# Side-chain changes in an antibody against a DUF4145 domain

An aspartate sits where a helix gives way to a loop, offering a negative charge and backbone atoms to any partner. It belongs to the target, a DUF4145 domain-containing protein from Microbacteriaceae. The binder is an antibody Fv with a heavy chain (HC) and a light chain (LC). All structures and outcomes here are computed, not measured, and real binding may differ.

Target: MKEGVASSDLPLEWYPRVGVAPTVDDVPVHIQRAAQEAYSSASVGNHMAAILMARTVIEASAKEKDILSGNLFTKINALKDASFIRPAIAEQAHEVRFAGNDMAHGDIDVAPDATDSEEILALMAEVLSEIFQGPARLERIRAKRNS

Starting design: VH: QVQLQESGAELVRPGASVKLSCKASGYTEDDYLTNWVKQRPGQGLEWIGNINSENGETNYNQKFKDKATLTVDKSSNTAYIQLSSPTSEDSAVYYCTRIDAQVYYWGQGTTLTVSA VL: DIQLTQSPALMSASPGEKVTMTCSASSSVNYVYWYQQKPRSSPKPWIYLTSKLVSGVPARFSGSGSGTSYSLTISSMEAEDAATYYCQQVRNGIPTFGGGTKLELK

Computed backbone of the complex, before any changes:
């Protein structure tokens, strides 16, 4: 469910706070929308939905890099193998995948709380930064130098 | 790992429609796309198109849209390419390929000879 | 369609020599595949996702590149490496292949 507090063009914080839906700049629009839905879900207490959406964000990111084959496990490893993400970031993506699988398959013993979703969304944010936002920032810096 | 077994060599006269097959086994991922690739003697590789074995959806290289028809039999995990009105330009080796764990595996190829 | 131009089209190398061949794309792609093909044989998957060796490929092979420029390198030529090598890209689900580099033993 969409939460209205994320409608402004506020500066993106590196570590999103609970209850604020940060903007996700430099990310393809369909992935940006999914990430915003994850933050919005968490902000209204829908922590299971937020974690499931974070998993979707990781999968969409792989597809954006033409990694179209296999399950999410193999897609994350392919992102690493193609050098779109470092091994440490692949580990974070796998944690998002694992948490999302628990939500989707109903194997969870305890419903996730705000801390759970906050941490998973922080891992999602690191993955997006590595795949999209860091490269975009670097390109802007280089473009300014060469102008 | 994926194993792809293609049908045997074919010798046909011009205009005699021909249908080649590709049976897949041994795959580890739910990847349903079978691609077809043409190679003429001493030439490079040309992508013809692909077909989704789950739902039958096809994508064609525009060059081959009026030449090739791709079909699939999901129950036998076998993909087919039918070549309409073959000419000598269609004489080639036809490969099928499928991706598994990010690697494209290839069948052994089917040689088609269209006698003048 | 994204065109891949391989160069050189033909090259030769003596045993022990370093070999490098290139694959240039007409617009940026995310990665390439490489295949080895010998006469009367199907193309064999050789390198995937730009730089990962397919199982069984000798460690003397490597792949690198990004954007529009990719290469395959053999650190020390061996007789069995004589073959034609093709690159492939799959941007937006539409595969295209380079024209090949034929590598001969000198």
């Amino acid at each position: 469910m969409k939460e209205g507090v994320a409608s402004s063009d506020l500066p993106l914080e590196w570590y999103p706070r609970v209850g604020v839906a940060p903007t996700v700049d430099d990310v393809p629009v369909h992935i940006q929308r999914a990430a915003q839905e994850a933050y919005s879900s968490a902000s209204v207490g829908n922590h299971m939905a937020a974690i499931l959406m974070a998993r979707t964000v990781i999968e969409a990111s792989a597809k954006e890099k033409d990694i179209l084959s296999g399950n999410l496990f193999t897609k994350i490893n392919a992102l690493k193998d193609a050098s779109f993400i470092r091994p440490a970031i692949a580990e974070q993506a796998h944690e998002v995948r694992f948490a999302g699988n628990d939500m989707a398959h109903g194997d969870i013993d305890v419903a996730p709380d705000a801390t759970d979703s906050e941490e998973i969304l922080a891992l999602m944010a690191e993955v997006l930064s590595e795949i999209f936002q860091g490269p975009a920032r670097l390109e802007r810096i280089r473009a300014k130098r060469n102008s | 790992q994926v194993q792809l077994q293609e049908s045997g060599a074919e010798l046909v006269r011009p205009g005699a429609s021909v249908k080649l097959s590709c049976k897949a086994s041994g795959y580890t991922e739910d990847d349903y796309l079978t691609n077809w690739v043409k190679q003429r003697p001493g030439q490079g590789l040309e992508w013809i198109g692909n077909i989704n074995s789950e739902n039958g959806e096809t994508n064609y290289n525009q060059k081959f849209k009026d030449k090739a028809t791709l079909t699939v039999d999901k129950s036998s995990n076998t993909a087919y390419i039918q070549l309409s009105s073959p000419t000598s330009e269609d004489s080639a080796v036809y490969y099928c390929t499928r991706i598994d764990a990010q690697v494209y595996y290839w069948g052994q190829g089917t040689t088609l000879t269209v006698s003048a | 369609d994204i065109q891949l131009t391989q160069s050189p089209a033909l090259m030769s190398a003596s045993p022990g020599e370093k070999v490098t061949m290139t694959c240039s794309a007409s617009s940026s792609v995310n990665y390439v595949y490489w295949y080895q093909q010998k006469p009367r044989s199907s193309p064999k998957p050789w390198i995937y996702l730009t730089s990962k060796l397919v199982s069984g490929v000798p460690a003397r092979f490597s792949g690198s590149g990004s954007g529009t420029s990719y290469s395959l390198t053999i650190s020390s030529m061996e007789a069995e490496d004589a073959a034609t090598y093709y690159c492939q890209q799959v941007r937006n689900g539409i595969p295209t292949f380079g024209g090949g580099t034929k590598l001969e033993l000198k």

Numbering is sequential along each chain. The aspartate is target D66, and its loop continues through I67, S69, G70 and N71. Nearby, the target presents E64, K65, T74, A78, D81 and A82 on helices, and F84 on another loop. Each candidate is made from the best design so far and compared with it.

## HC D31F

HC D31, in CDR-H1, hydrogen-bonds to target S69. Does a candidate with phenylalanine here at least match the starting design?

No, it is predicted to fall far short. The model cannot place it reliably on the target. A bulky, uncharged ring probably makes a poor neighbor for this small polar serine.

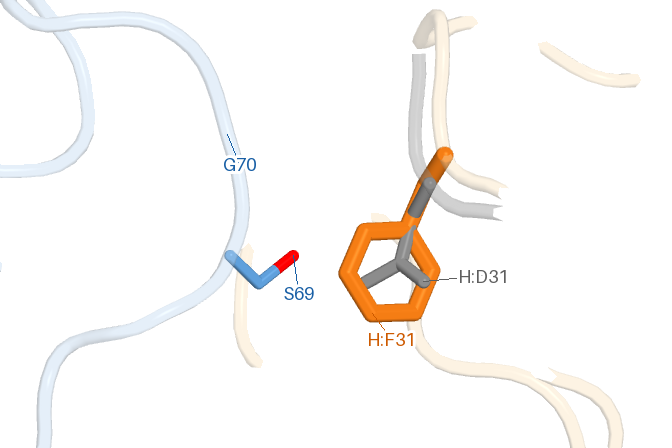
HC D31F is laid onto the earlier design's pose near target S69 and G70, with the old side chain gray, the new one orange and target residues blue. Only one of the repeated predictions is pictured each time, with dashes for its possible hydrogen bonds; the description keeps to bonds found in a majority of the models.

## LC N30Y

LC N30, in CDR-L1, rests against target K65 and F84 and hydrogen-bonds to target D66. Is binding gained or reduced with tyrosine?

Greatly reduced, in the prediction, and no dependable binding arrangement emerges. Tyrosine can donate a hydrogen bond, but its hydroxyl lies at the far end of a ring, probably beyond the spot that asparagine reaches.

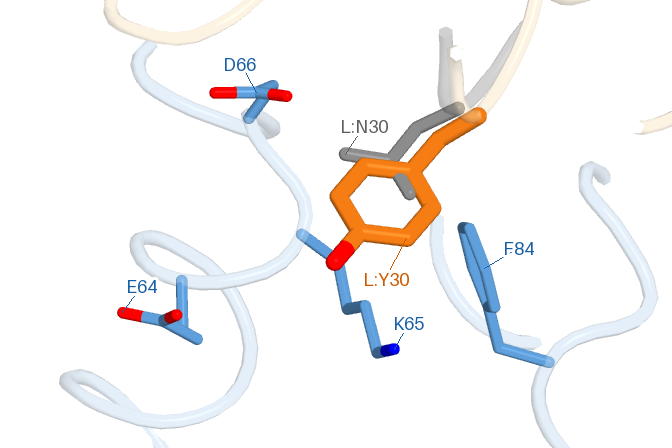
LC N30Y is shown with target E64, K65, D66 and F84.

## LC L49M

LC L49, in CDR-L2, lies against the target's helical A78 and A82. Does methionine hurt binding?

Yes, it is expected to. Methionine keeps A82 but loses A78, and LC Y31 slips off target I67. The two alanines form a low, nonpolar surface, which a branched leucine may cover better than a slender, flexible chain.

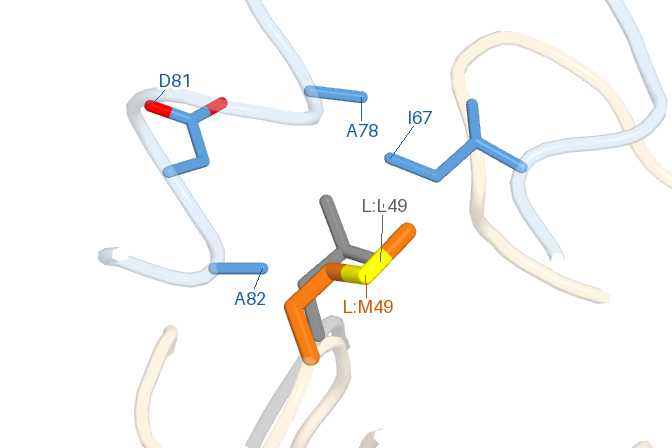
LC L49M is shown with target I67, A78, D81 and A82.

## HC I99H

HC I99, in CDR-H3, leans on target S69. Does a candidate with histidine gain or lose affinity?

It loses predicted affinity. Histidine only grazes S69. HC D31 and HC Q102 both lose their hydrogen bonds to that serine, and Q102 also leaves target A78. A flat, polar ring seems to seat the target loop less well than isoleucine, unsettling the neighbors too.

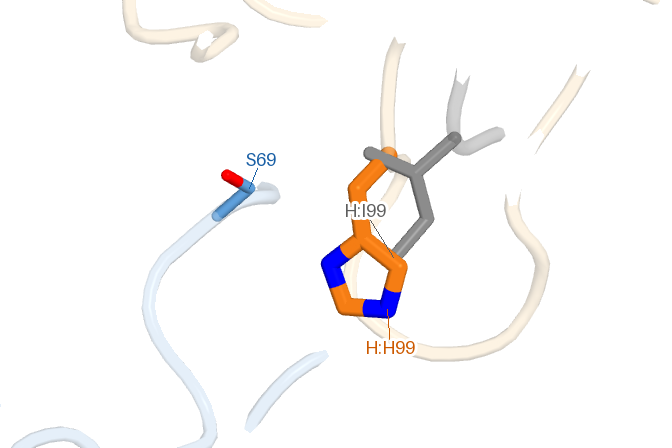
HC I99H is shown beside target S69.

## HC D31N

This change turns HC D31, the hydrogen-bond partner of target S69, into an amide of nearly the same size. Is that a help, a hindrance or neither?

A large hindrance, as modelled, leaving the binder's placement uncertain. Bulk cannot explain this, so the carboxylate itself may matter, through its charge or its strength as a hydrogen-bond acceptor.

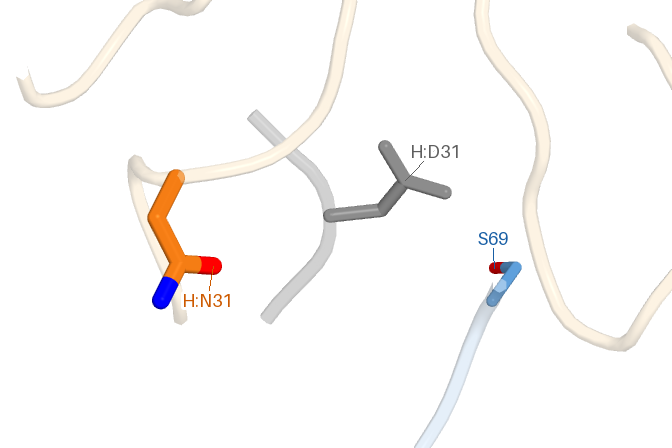
HC D31N is laid onto the earlier design's pose beside target S69.

## LC L49I

Isoleucine moves the branch of LC L49, which covers target A78 and A82, closer to the backbone. Can this candidate out-bind the best design so far?

No, its computed binding is weaker. Isoleucine touches target D81 and A82 but misses A78, as methionine does. Being hydrophobic is apparently not enough without the shape to span both alanines.

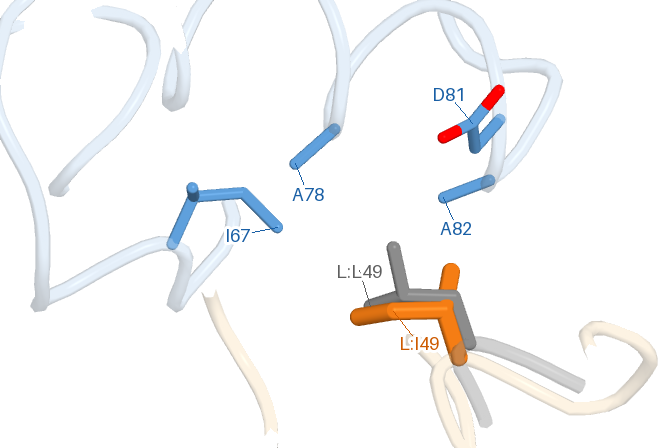
LC L49I is shown with target I67, A78, D81 and A82.

## LC N30M

Methionine replaces LC N30, which contacts target K65 and F84 and hydrogen-bonds to target D66. Does this candidate hold its own against the best design so far?

No, it is predicted to be much worse, and no trustworthy complex forms in the model. Methionine might suit the ring of F84, but it has no side-chain donor for D66. As with tyrosine, extra length may also be a problem.

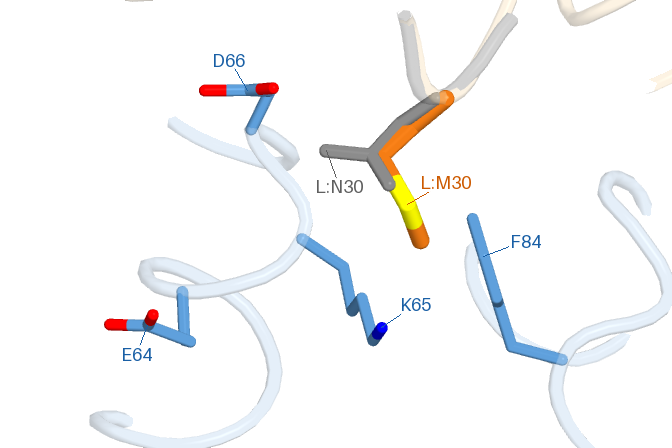
LC N30M is laid onto the earlier design's pose near target E64, K65, D66 and F84.

## LC Y31R

LC Y31, in CDR-L1, lies against target D66 and I67 and hydrogen-bonds to the backbone of D66. Does arginine strengthen or weaken binding?

It sharply weakens predicted binding, and the model settles on no reliable placement. A positive charge near an aspartate looks attractive, but LC R91 already forms a salt bridge with D66. The position more likely needs an aromatic face against the loop.

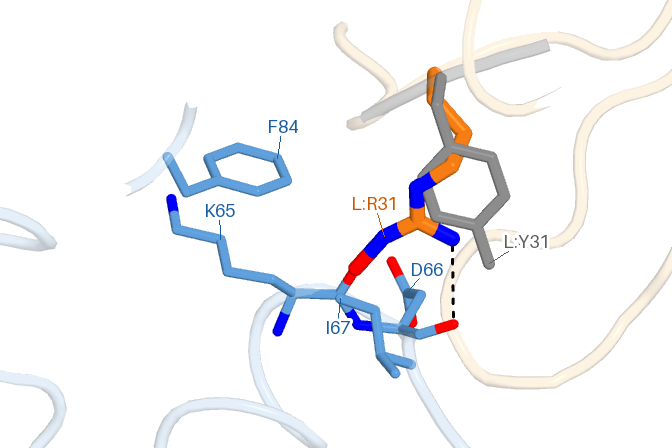
LC Y31R is shown with target K65, D66, I67 and F84.

## LC N30Q

Glutamine lengthens LC N30 by a methylene, keeping the amide group with which it meets target K65, D66 and F84. Does this harm binding?

Yes, in the model, though less than tyrosine or methionine does. Glutamine touches the same target residues but makes no hydrogen bond to D66. LC Y31 loses target I67, while HC D31 settles against target S69. The amide seems to work best at asparagine's shorter reach.

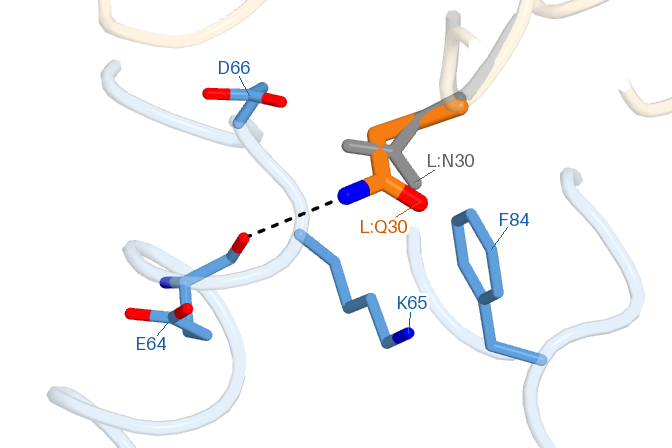
LC N30Q is shown with target E64, K65, D66 and F84.

## HC Q102N

HC Q102, in CDR-H3, hydrogen-bonds to the backbone of target S69 and touches target A78. Does shortening it to asparagine gain or lose affinity?

It gains predicted affinity, and this candidate becomes the best design so far. Asparagine only brushes target I67, S69, T74 and A78. HC D31 now also rests against S69, and LC Y31 loses I67. These contacts do not explain the gain, though a shorter side chain may relieve crowding.

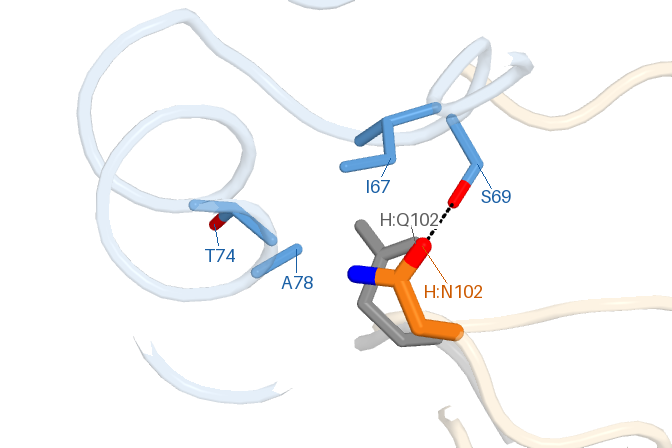
HC Q102N is shown with target I67, S69, T74 and A78.

## HC D31L

With HC Q102N carried forward, HC D31 both touches and hydrogen-bonds to target S69. Is leucine here a help, a hindrance or neither?

A severe hindrance, by prediction. Leucine keeps no stable contact with the target. It resembles aspartate in branching but, like phenylalanine and asparagine, lacks the carboxylate, which again appears to be what counts.

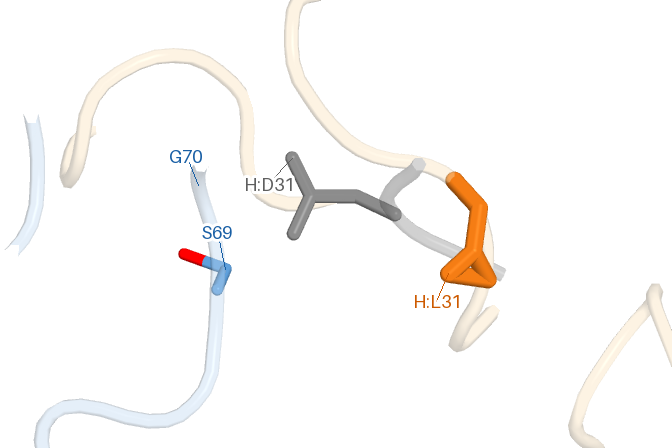
HC D31L is shown with target S69 and G70.

## LC L49P

In the best design so far, LC L49 contacts target A78, D81 and A82. Can a candidate with proline bind better?

No, it is expected to fall short. Proline keeps D81 and A82 but loses A78. Across the interface, HC A101 and HC N102 gain backbone hydrogen bonds to target S69, with N102 also pressing against it, while HC D31 lets go. The new bonds do not rescue the candidate. All the replacements for leucine give up A78, which suggests that this contact matters.

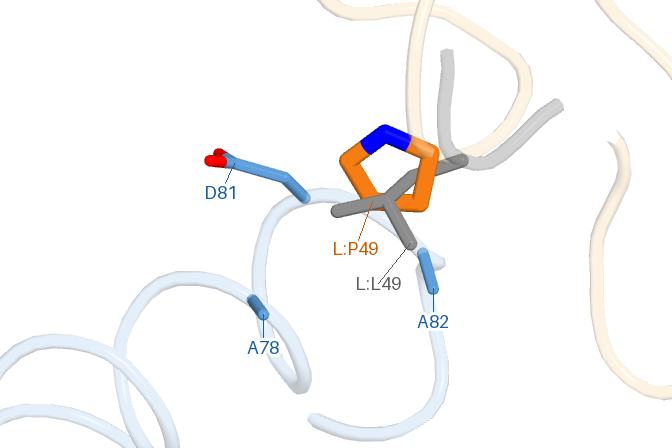
LC L49P is shown with target A78, D81 and A82.

## LC Y31F

LC Y31 now rests on target D66 and hydrogen-bonds to its backbone. Phenylalanine removes the hydroxyl. Does this candidate at least match the best design so far?

Yes, it is predicted to surpass it, and the change is carried forward alongside HC Q102N. The ring lies against both D66 and I67 of the target. Its hydrogen bond is gone, as is the one from HC D31 to target S69. Together with the arginine result, this suggests that the ring's nonpolar fit matters more than a polar tip.

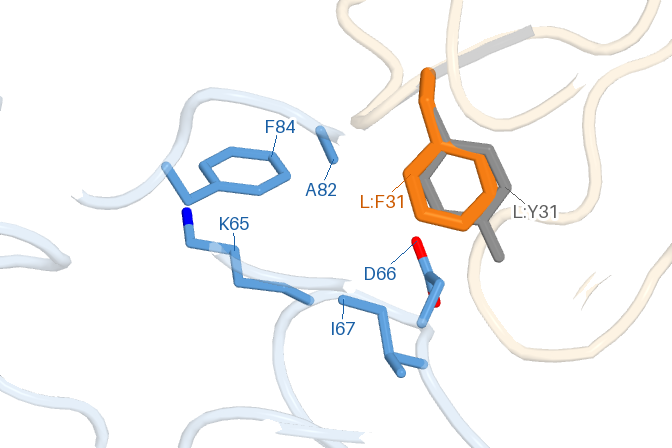
LC Y31F is shown with target K65, D66, I67, A82 and F84.

## LC K52M

LC K52, in CDR-L2, lies along target D81 and forms a salt bridge with it. Is binding gained or reduced with methionine?

Neither; predicted binding is about the same, so lysine stays. Methionine keeps the contact with D81 without the charge. The salt bridge may add little because pairing two charges costs each some of its favorable contact with water.

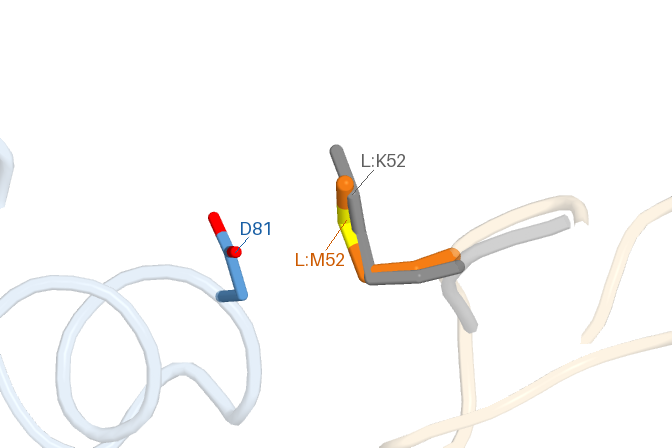
LC K52M is shown beside target D81.

## What this target wants

The best design overall carries HC Q102N and LC Y31F. It is predicted to bind far better than the start, and its interface is modelled with confidence.

Final design: VH: QVQLQESGAELVRPGASVKLSCKASGYTEDDYLTNWVKQRPGQGLEWIGNINSENGETNYNQKFKDKATLTVDKSSNTAYIQLSSPTSEDSAVYYCTRIDANVYYWGQGTTLTVSA VL: DIQLTQSPALMSASPGEKVTMTCSASSSVNFVYWYQQKPRSSPKPWIYLTSKLVSGVPARFSGSGSGTSYSLTISSMEAEDAATYYCQQVRNGIPTFGGGTKLELK

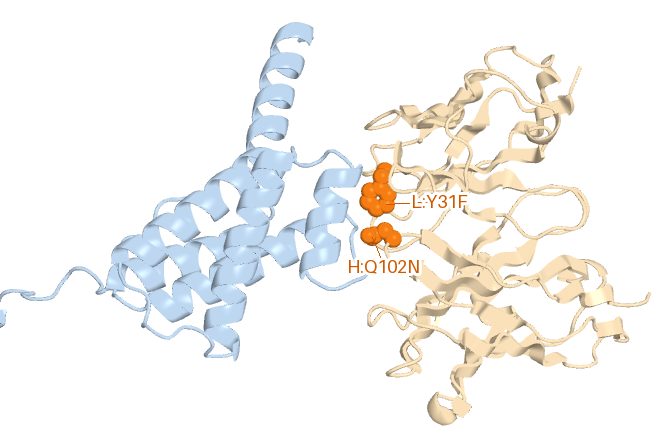
The whole final complex shows the target in pale blue and the binder in pale orange, with side chains that differ from the start as orange spheres.

The predictions favor an interface centered on target D66 and I67. LC 30 is best as asparagine, short enough to hydrogen-bond to D66 while touching target K65 and F84. LC 31 suits an aromatic ring, with phenylalanine ahead of tyrosine. The backbone of LC N92 also bonds to D66, though no candidate tests that position.

On the target helix, the predictions favor leucine at LC 49 to span A78 and A82. LC 52 accepts lysine or methionine against D81.

Around target S69, they favor isoleucine at HC 99 and the shorter amide at HC 102. Aspartate at HC 31 is worth keeping, since every replacement fares far worse, although the final model shows no clear contact for it. HC E29, also untested, hydrogen-bonds to target T74 in that model.

The changes to avoid, by these predictions, are longer side chains at LC 30, arginine at LC 31, shapes that miss A78 at LC 49, histidine at HC 99 and loss of the carboxylate at HC 31. Fit appears to count for more than adding hydrogen bonds, since both retained changes give one up.